The binder covered a largely acidic surface of inorganic pyrophosphatase from Xanthomonas axonopodis pv. citri. This surface comprised exposed strands, loops rich in glycine and aspartate, and the C-terminal end of the chain.

Target sequence: MGLELVTSGKNLPEEINVVIEIPKDSEPVKYEVDKASGAIFVDRILSTPMRYPCNYGYVPNTLCGDGDPADVLVVLPLPLVPGSVVRCRPVGVLRMSDEAGSDEKILAVPIEKIFSGYAHIEDINQVSSHWMERIGHFFEHYKDLEKGKWVKLDGWGGAAEAKRILTESVERYNSDAP

Starting sequence of the 91-residue helical minibinder: GIKRLIKKLKKLIKGLKKFFKKNPNPSRYELREVFDKYMSDSEYKKIMREYFESNGGFDRSKVRVLPLLRQALRTGSRADIRAAREMALAQ

Predicted starting complex, target first:
Amino acid sequence: MGLELVTSGKNLPEEINVVIEIPKDSEPVKYEVDKASGAIFVDRILSTPMRYPCNYGYVPNTLCGDGDPADVLVVLPLPLVPGSVVRCRPVGVLRMSDEAGSDEKILAVPIEKIFSGYAHIEDINQVSSHWMERIGHFFEHYKDLEKGKWVKLDGWGGAAEAKRILTESVERYNSDAP
Amino acid sequence: GIKRLIKKLKKLIKGLKKFFKKNPNPSRYELREVFDKYMSDSEYKKIMREYFESNGGFDRSKVRVLPLLRQALRTGSRADIRAAREMALAQ
């Protein structure tokens, strides 16, 4: 009920609403919020024993080229509850490919009102290499135990690229593409 | 190739129409079981990428069922499931 009313944000692409699905450092369980009941359901258990390095979610009312909403990694030293909505600023994008084609993960930080510790981060070159290395390592390997699945990292892009992807995803969603 | 994916989309649509006629108000988990009979998540993404890049020879009206179905599977909301049902039955 309430999640159906959550939009992509009031000031796209500078500010986005991210619905959290997977908490930072969690066991590899993908949760999903059931809008009809309000309950948090287990969607699936991932094959990997690896833990997610960031809070991970999506931007509502977006449609990327792969037919799914824009995926977002929210950098924050604390885990966020699945189903929570956090207002964020995009700061970069991890480009990758998998067996189904190209894929992108938006990298974002919470807005200053929510967490002032990252207010100085405006672009990818201000994100610590520790975060970027851990995130890259996770996505490159988290499918290793799944037959026929693979991930190849294609590098990091900056905030401008992330914002362009988000803008295009909103436009695609609004044009009712397909 | 693309012709195989076009056939899978047609089979999925036929399967969804039959399913929704028998079960007009399914849970998202029942709907996921139907989807999985016809199409993997990887195949879904390939269809959408080919469609957005070049149309790929896909029928737009049938392709439009896919994002609605995907949204219903992700959210489980009755409104999203109803939208997917209505689009599928219109095919």
């Amino acid at each position: 009920m309430g999640l159906e009313l959550v939009t992509s944000g009031k000031n796209l692409p500078e500010e986005i609403n991210v619905v959290i699905e997977i908490p930072k450092d969690s066991e590899p369980v993908k949760y999903e919020v059931d809008k009809a009941s309000g309950a948090i359901f287990v969607d699936r258990i991932l094959s990997t024993p690896m833990r997610y390095p960031c809070n991970y979610g999506y931007v509502p009312n977006t449609l990327c080229g792969d037919g799914d909403p824009a995926d977002v990694l929210v950098v924050l030293p604390l885990p966020l509850v699945p189903g929570s909505v956090v207002r964020c600023r995009p700061v970069g994008v991890l480009r990758m490919s998998d067996e189904a084609g190209s894929d992108e993960k938006i990298l974002a930080v919470p807005i200053e009102k929510i967490f002032s510790g990252y207010a100085h981060i405006e672009d990818i070159n201000q994100v610590s290499s520790h975060w970027m290395e851990r995130i890259g390592h996770f996505f490159e390997h988290y499918k290793d135990l799944e037959k026929g699945k693979w991930v190849k990292l294609d590098g990091w892009g900056g905030a401008a690229e992330a914002k362009r992807i988000l803008t295009e995803s909103v436009e695609r969603y609004n044009s009712d593409a397909p | 190739g693309i012709k195989r994916l076009i056939k899978k989309l047609k089979k999925l649509i036929k399967g969804l129409k039959k399913f929704f006629k028998k079960n007009p108000n399914p849970s998202r988990y029942e709907l996921r079981e139907v989807f999985d009979k016809y199409m993997s998540d990887s195949e879904y993404k390939k269809i959408m990428r080919e469609y957005f890049e070049s149309n790929g020879g896909f029928d737009r009206s049938k392709v439009r069922v896919l994002p609605l179905l995907r949204q219903a599977l992700r959210t489980g909301s009755r409104a999203d499931i109803r939208a997917a049902r209505e689009m599928a039955l219109a095919q």

In the starting model, binder helix 2 faced target Glu32 and Phe41, while helix 3 lay across the target loops around Asp66 and Ala100. Helix 4 reached from target Pro178 to target Lys35.

Each candidate was built from, and compared with, the best design up to that point, called the baseline. All mutations were in the binder, and target residues are identified as such. The structures and binding outcomes were computational predictions, and none was measured experimentally.

## Candidate 1: Arg82→Gln

Arg82, in helix 5, had no stable contact with the target. Its replacement by glutamine was predicted to be tolerated, without benefit, and the baseline stood. Gln82 also stayed clear of the target, which probably explained why the lost charge mattered little.

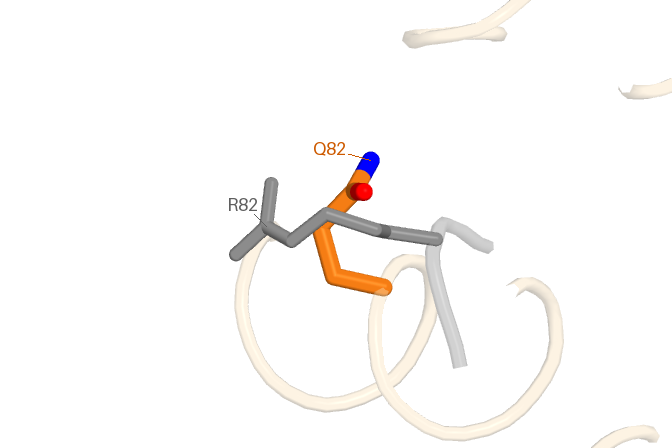
Arg82→Gln, with the old side chain in gray and the new in orange; target residues, otherwise blue, are too distant to be drawn. These views use one predicted model apiece and draw its polar contacts as dashes; some don't hold up in repeat predictions, and the text doesn't count them.

## Candidate 2: Tyr29→Lys

Tyr29, in helix 2, rested against target Phe41. Lysine brought no appreciable change in predicted binding and was not adopted. It only grazed target Glu32 and Asp43, and the binder shifted, with Lys45 forming a salt bridge to target Asp66. Such adjustments may have offset the lost aromatic packing.

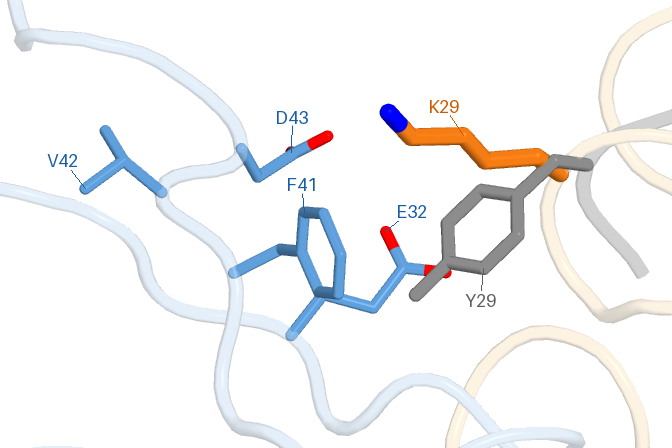
Tyr29→Lys beside target Glu32, Phe41, Val42 and Asp43.

## Candidate 3: Arg64→His

Arg64, in helix 4, lay against target Pro178 and hydrogen-bonded to its backbone. Histidine was computed to be neutral, so the baseline was kept. The shorter side chain held no lasting contact, suggesting that the arginine's interactions were dispensable.

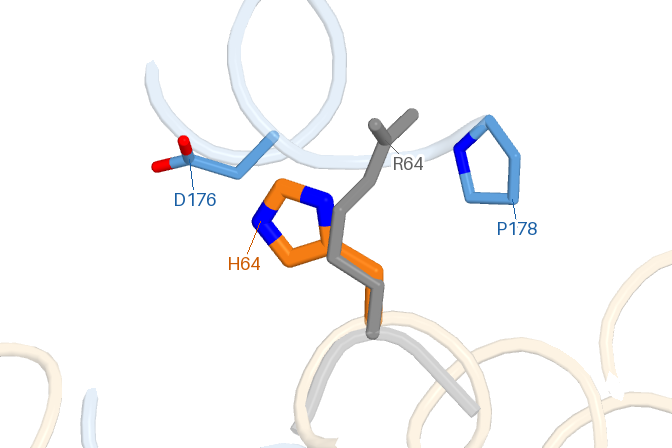
Arg64→His near target Asp176 and Pro178.

## Candidate 4: Tyr29→Phe

This mutation removed the hydroxyl from the ring that met target Phe41. The result was a slight predicted gain, and the candidate became the baseline. Phe29 preserved the ring contact, while neighboring Arg28 added packing and a backbone hydrogen bond to target Glu32. A less polar ring may have settled better here, although the tolerance of lysine implied a minor role for the position.

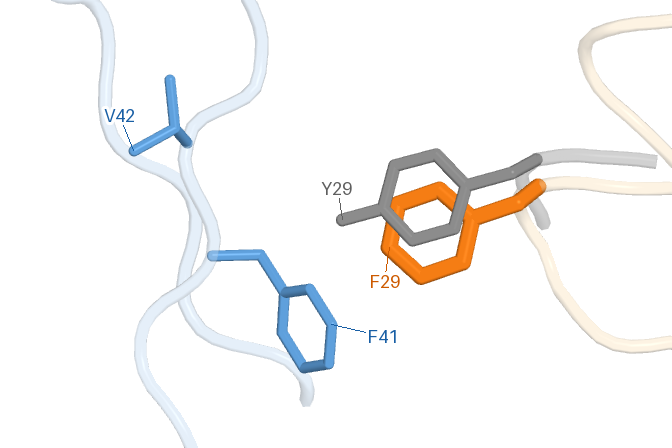
Tyr29→Phe with target Phe41 and Val42.

## Candidate 5: Lys7→Arg

Lys7 sat in helix 1, outside the interface. Exchanging it for arginine left predicted binding much the same, and the mutation was set aside. Arg7 kept the positive charge and likewise found no target partner. Salt bridges appeared elsewhere without evident benefit.

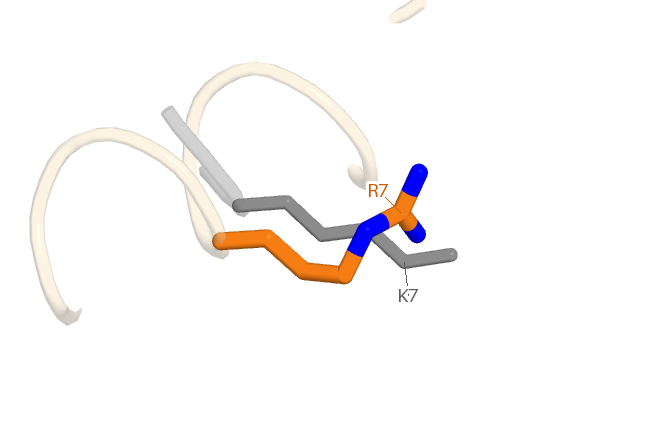
Lys7→Arg, with no target residue near enough to be drawn.

## Candidate 6: Arg28→Leu

Arg28, in helix 2, formed a salt bridge and a backbone hydrogen bond with target Glu32 and packed against both it and target Asp34. The leucine variant was a poorer predicted binder and was discarded. Leu28 retained the packing, and its backbone hydrogen-bonded to target Asp34, but the salt bridge was gone. Hydrophobic contact apparently could not replace charge pairing on this acidic strand.

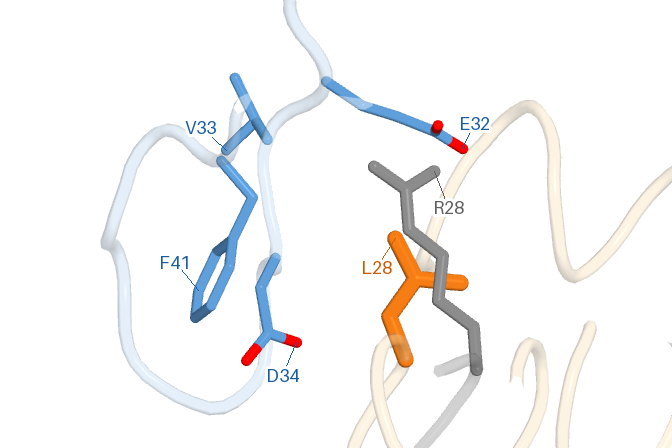
Arg28→Leu with target Glu32, Val33, Asp34 and Phe41.

## Candidate 7: Ser42→His

Ser42, in helix 3, only skimmed target Glu99 and Ala100. Histidine was predicted to be tolerated but did not displace the baseline. The ring reached target Ala100, while Lys45 lost its packing against target Asp66, so small changes may have cancelled out.

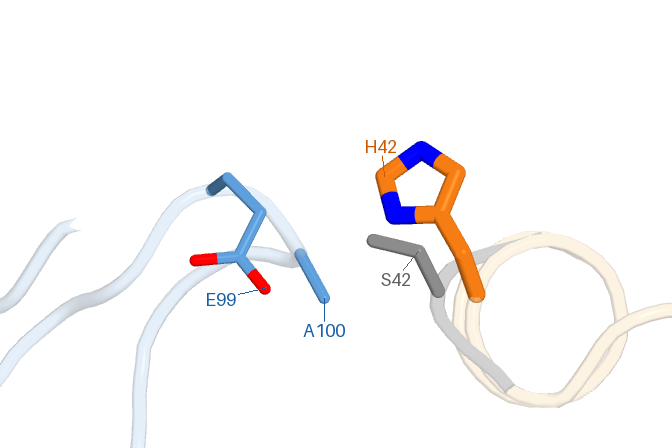
Ser42→His next to target Glu99 and Ala100.

## Candidate 8: Gln71→Leu

Gln71, in helix 4, made marginal contact with target Tyr173 and Pro178. Leucine produced neither a predicted gain nor a loss and was not retained. It engaged neither residue consistently, so its added hydrophobicity presumably went unused.

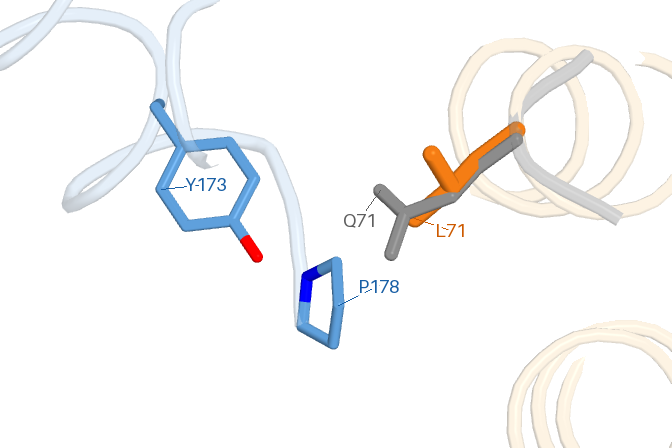
Gln71→Leu near target Tyr173 and Pro178.

## Candidate 9: Met48→Glu + Ser77→Gln

Met48, in helix 3, lay over target Asp66 and Gly67, and Ser77, in a loop, touched target Lys35. Mutating both caused a large predicted loss, and the pair was rejected. The binder could no longer be placed reliably, leaving no new contacts to interpret. Repulsion between Glu48 and the acidic target loop was a plausible cause, but neither mutation was tested alone.

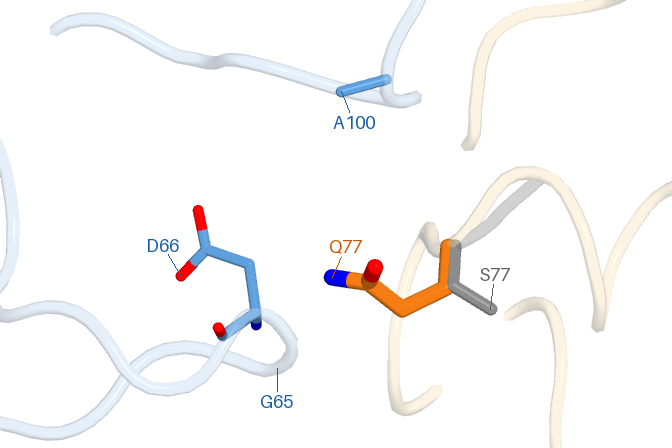
Ser77→Gln, with the old binder superimposed on the new pose and target Gly65, Asp66 and Ala100 drawn.

## Candidate 10: Arg28→Asn

Here a short, neutral amide replaced the arginine paired with target Glu32. The mutation was computed to be unfavorable, and Arg28 stayed. Asn28 scarcely reached target Glu32, Val33 and Asp34. Together with the leucine result, this suggested that the position needed positive charge on a long side chain.

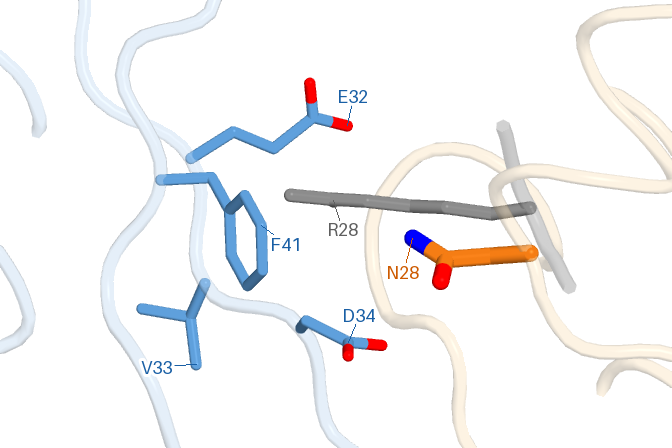
Arg28→Asn with target Glu32, Val33, Asp34 and Phe41.

## Candidate 11: Arg49→Glu

Arg49, in helix 3, spanned two target loops. It packed against target Asp66, Gly101 and Ser102, hydrogen-bonded to the backbone of target Ala100 and Ser102, and shared a main-chain hydrogen bond with target Gly65. Reversing its charge was predicted to be damaging, and the baseline held. Glu49 made only glancing contact with the loops, and Tyr44 lost its hydrogen bond to target Gly67. The likely reason was that a carboxylate cannot donate hydrogen bonds to backbone carbonyls as arginine does.

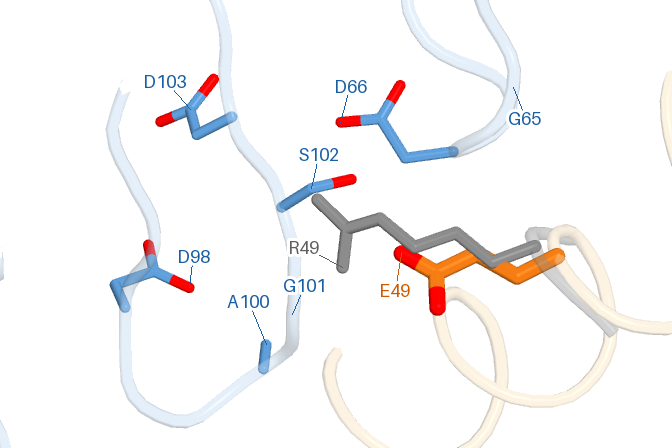
Arg49→Glu among target Gly65, Asp66, Asp98 and Ala100 to Asp103.

## Candidate 12: Arg49→Met

Methionine put a long, uncharged chain in place of the same loop-bridging arginine. This candidate was a far poorer predicted binder and was dropped. No dependable pose emerged. Both substitutions at this position pointed to a need for arginine's guanidinium group, although the contacts did not explain why methionine fared worse than glutamate.

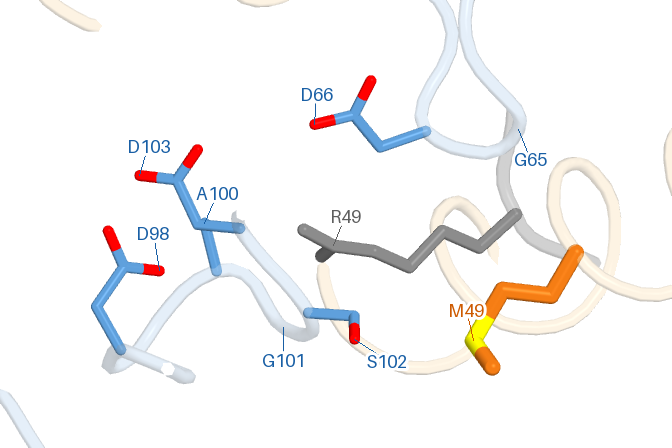
Arg49→Met among target Gly65, Asp66, Asp98 and Ala100 to Asp103.

## Candidate 13: Gly76→Arg

Gly76, in the loop after helix 4, lightly brushed target Asp34 and Ala36. Introducing arginine led to a predicted loss, so glycine was kept. Arg76 formed salt bridges with target Glu32 and Asp43, but Arg28 lost its hold on target Glu32. The two arginines may have competed for one carboxylate, or the loop may have depended on glycine's flexibility.

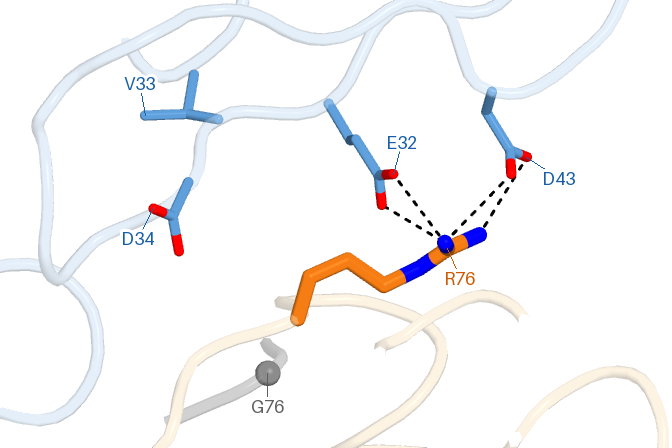
Gly76→Arg with target Glu32, Val33, Asp34 and Asp43.

## Candidate 14: Pro67→Trp

In the baseline, Pro67 of helix 4 touched only target Leu63. Tryptophan yielded a large predicted gain and was carried forward. Its indole packed against target Leu63, Tyr173, Ala177 and Pro178. Binder Val63 also met target Pro178, and Lys45 gained a salt bridge to target Asp66. The broad ring probably buried a hydrophobic patch that proline had left partly open, and removing proline may also have steadied the helix.

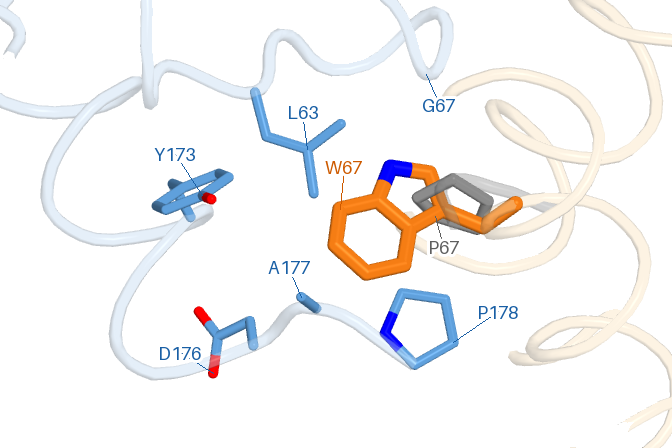
Pro67→Trp with target residues including Leu63, Tyr173, Ala177 and Pro178.

## Candidate 15: Met48→Phe + Leu73→Ile

Met48 covered target Asp66 and Gly67, whereas Leu73, in helix 4, hardly met target Glu32. The double mutation was predicted to be advantageous and became the baseline. Phe48 kept the loop contacts and extended to target Pro178, Ile73 had no persistent partner, and Lys45 added a salt bridge to target Asp68. Aromatic packing between the target's loop and C-terminus may have helped, but the contributions of the two mutations could not be separated.

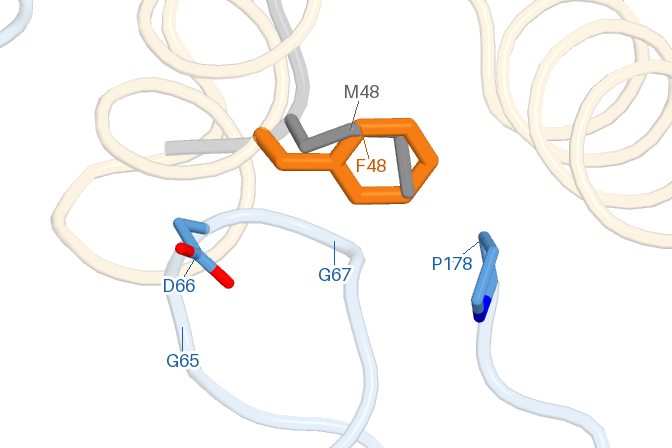
Met48→Phe with target Gly65, Asp66, Gly67 and Pro178.

## Candidate 16: Lys8→Ala

Lys8, in helix 1, made no sustained contact with the target. Shortening it to alanine was computed to be unfavorable, and lysine was retained. Ala8 also lay off the interface, yet Arg28 lost its salt bridge to target Asp34 and Phe48 lost contact with target Pro178. The effect was presumably indirect, since no contact at the mutated position accounted for it.

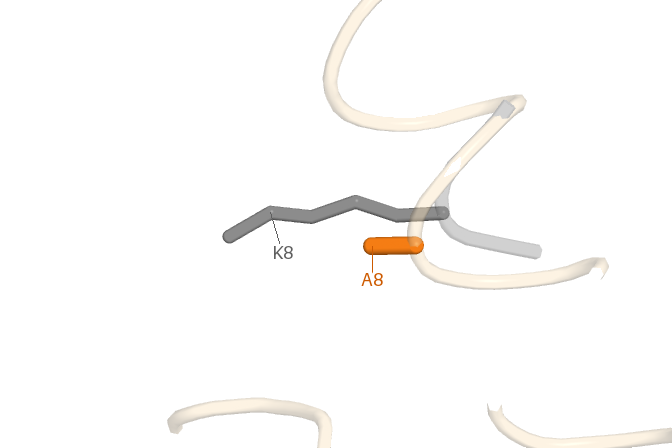
Lys8→Ala, with no target residue within drawing distance.

## Candidate 17: Ile2→Val

Ile2, near the start of helix 1, had no regular target partner. Valine was predicted to be tolerated, with no advantage, and the baseline was unchanged. Val2 remained outside the interface, where trimming one carbon probably mattered little.

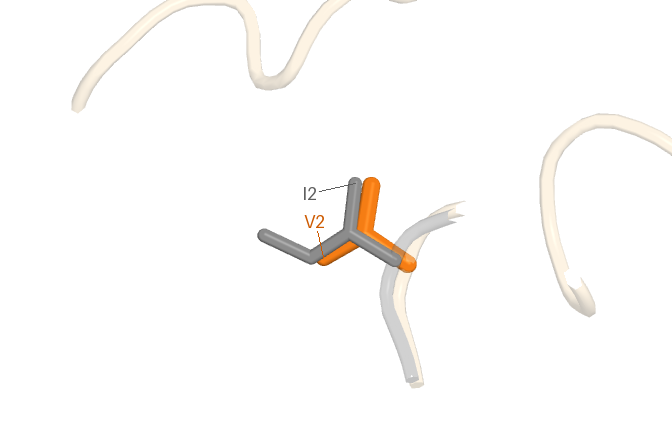
Ile2→Val, with no target residue close enough to appear.

## The final design

The best design overall was candidate 15, which carried Tyr29→Phe + Met48→Phe + Pro67→Trp + Leu73→Ile. It was a far better predicted binder than the starting design, and its interface was modelled with confidence.

Final sequence: GIKRLIKKLKKLIKGLKKFFKKNPNPSRFELREVFDKYMSDSEYKKIFREYFESNGGFDRSKVRVLWLLRQAIRTGSRADIRAAREMALAQ

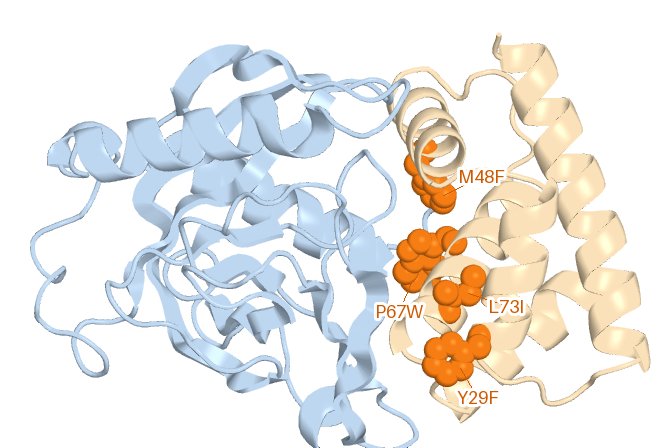
The final complex, with the target in pale blue, the binder in pale orange and the side chains that differ from the start as orange spheres.

The predictions favored a binder that met the target's acidic regions with long, positively charged side chains and its hydrophobic C-terminal patch with large aromatic ones. Arginine was preferred at position 28, opposite target Glu32 and Asp34, and at position 49, where it paired with target Asp98 and hydrogen-bonded to the adjoining loop backbone. Lys45 and Arg70 supplied further salt bridges to the loop carrying target Asp66 and Asp68, although neither was varied.

Tryptophan at position 67, against target Leu63, Tyr173 and Pro178, gave the largest predicted gain. Phenylalanine was favored at position 48, at least together with Ile73, and slightly at position 29, opposite target Phe41. The substitutions tried at positions 2, 7, 42, 64, 71 and 82 made little difference.

The predictions disfavored neutral replacements for Arg28, neutral or acidic replacements for Arg49, and a potentially competing arginine at position 76. They also argued against combining Glu48 with Gln77, and against shortening Lys8 to alanine even though it lay outside the interface.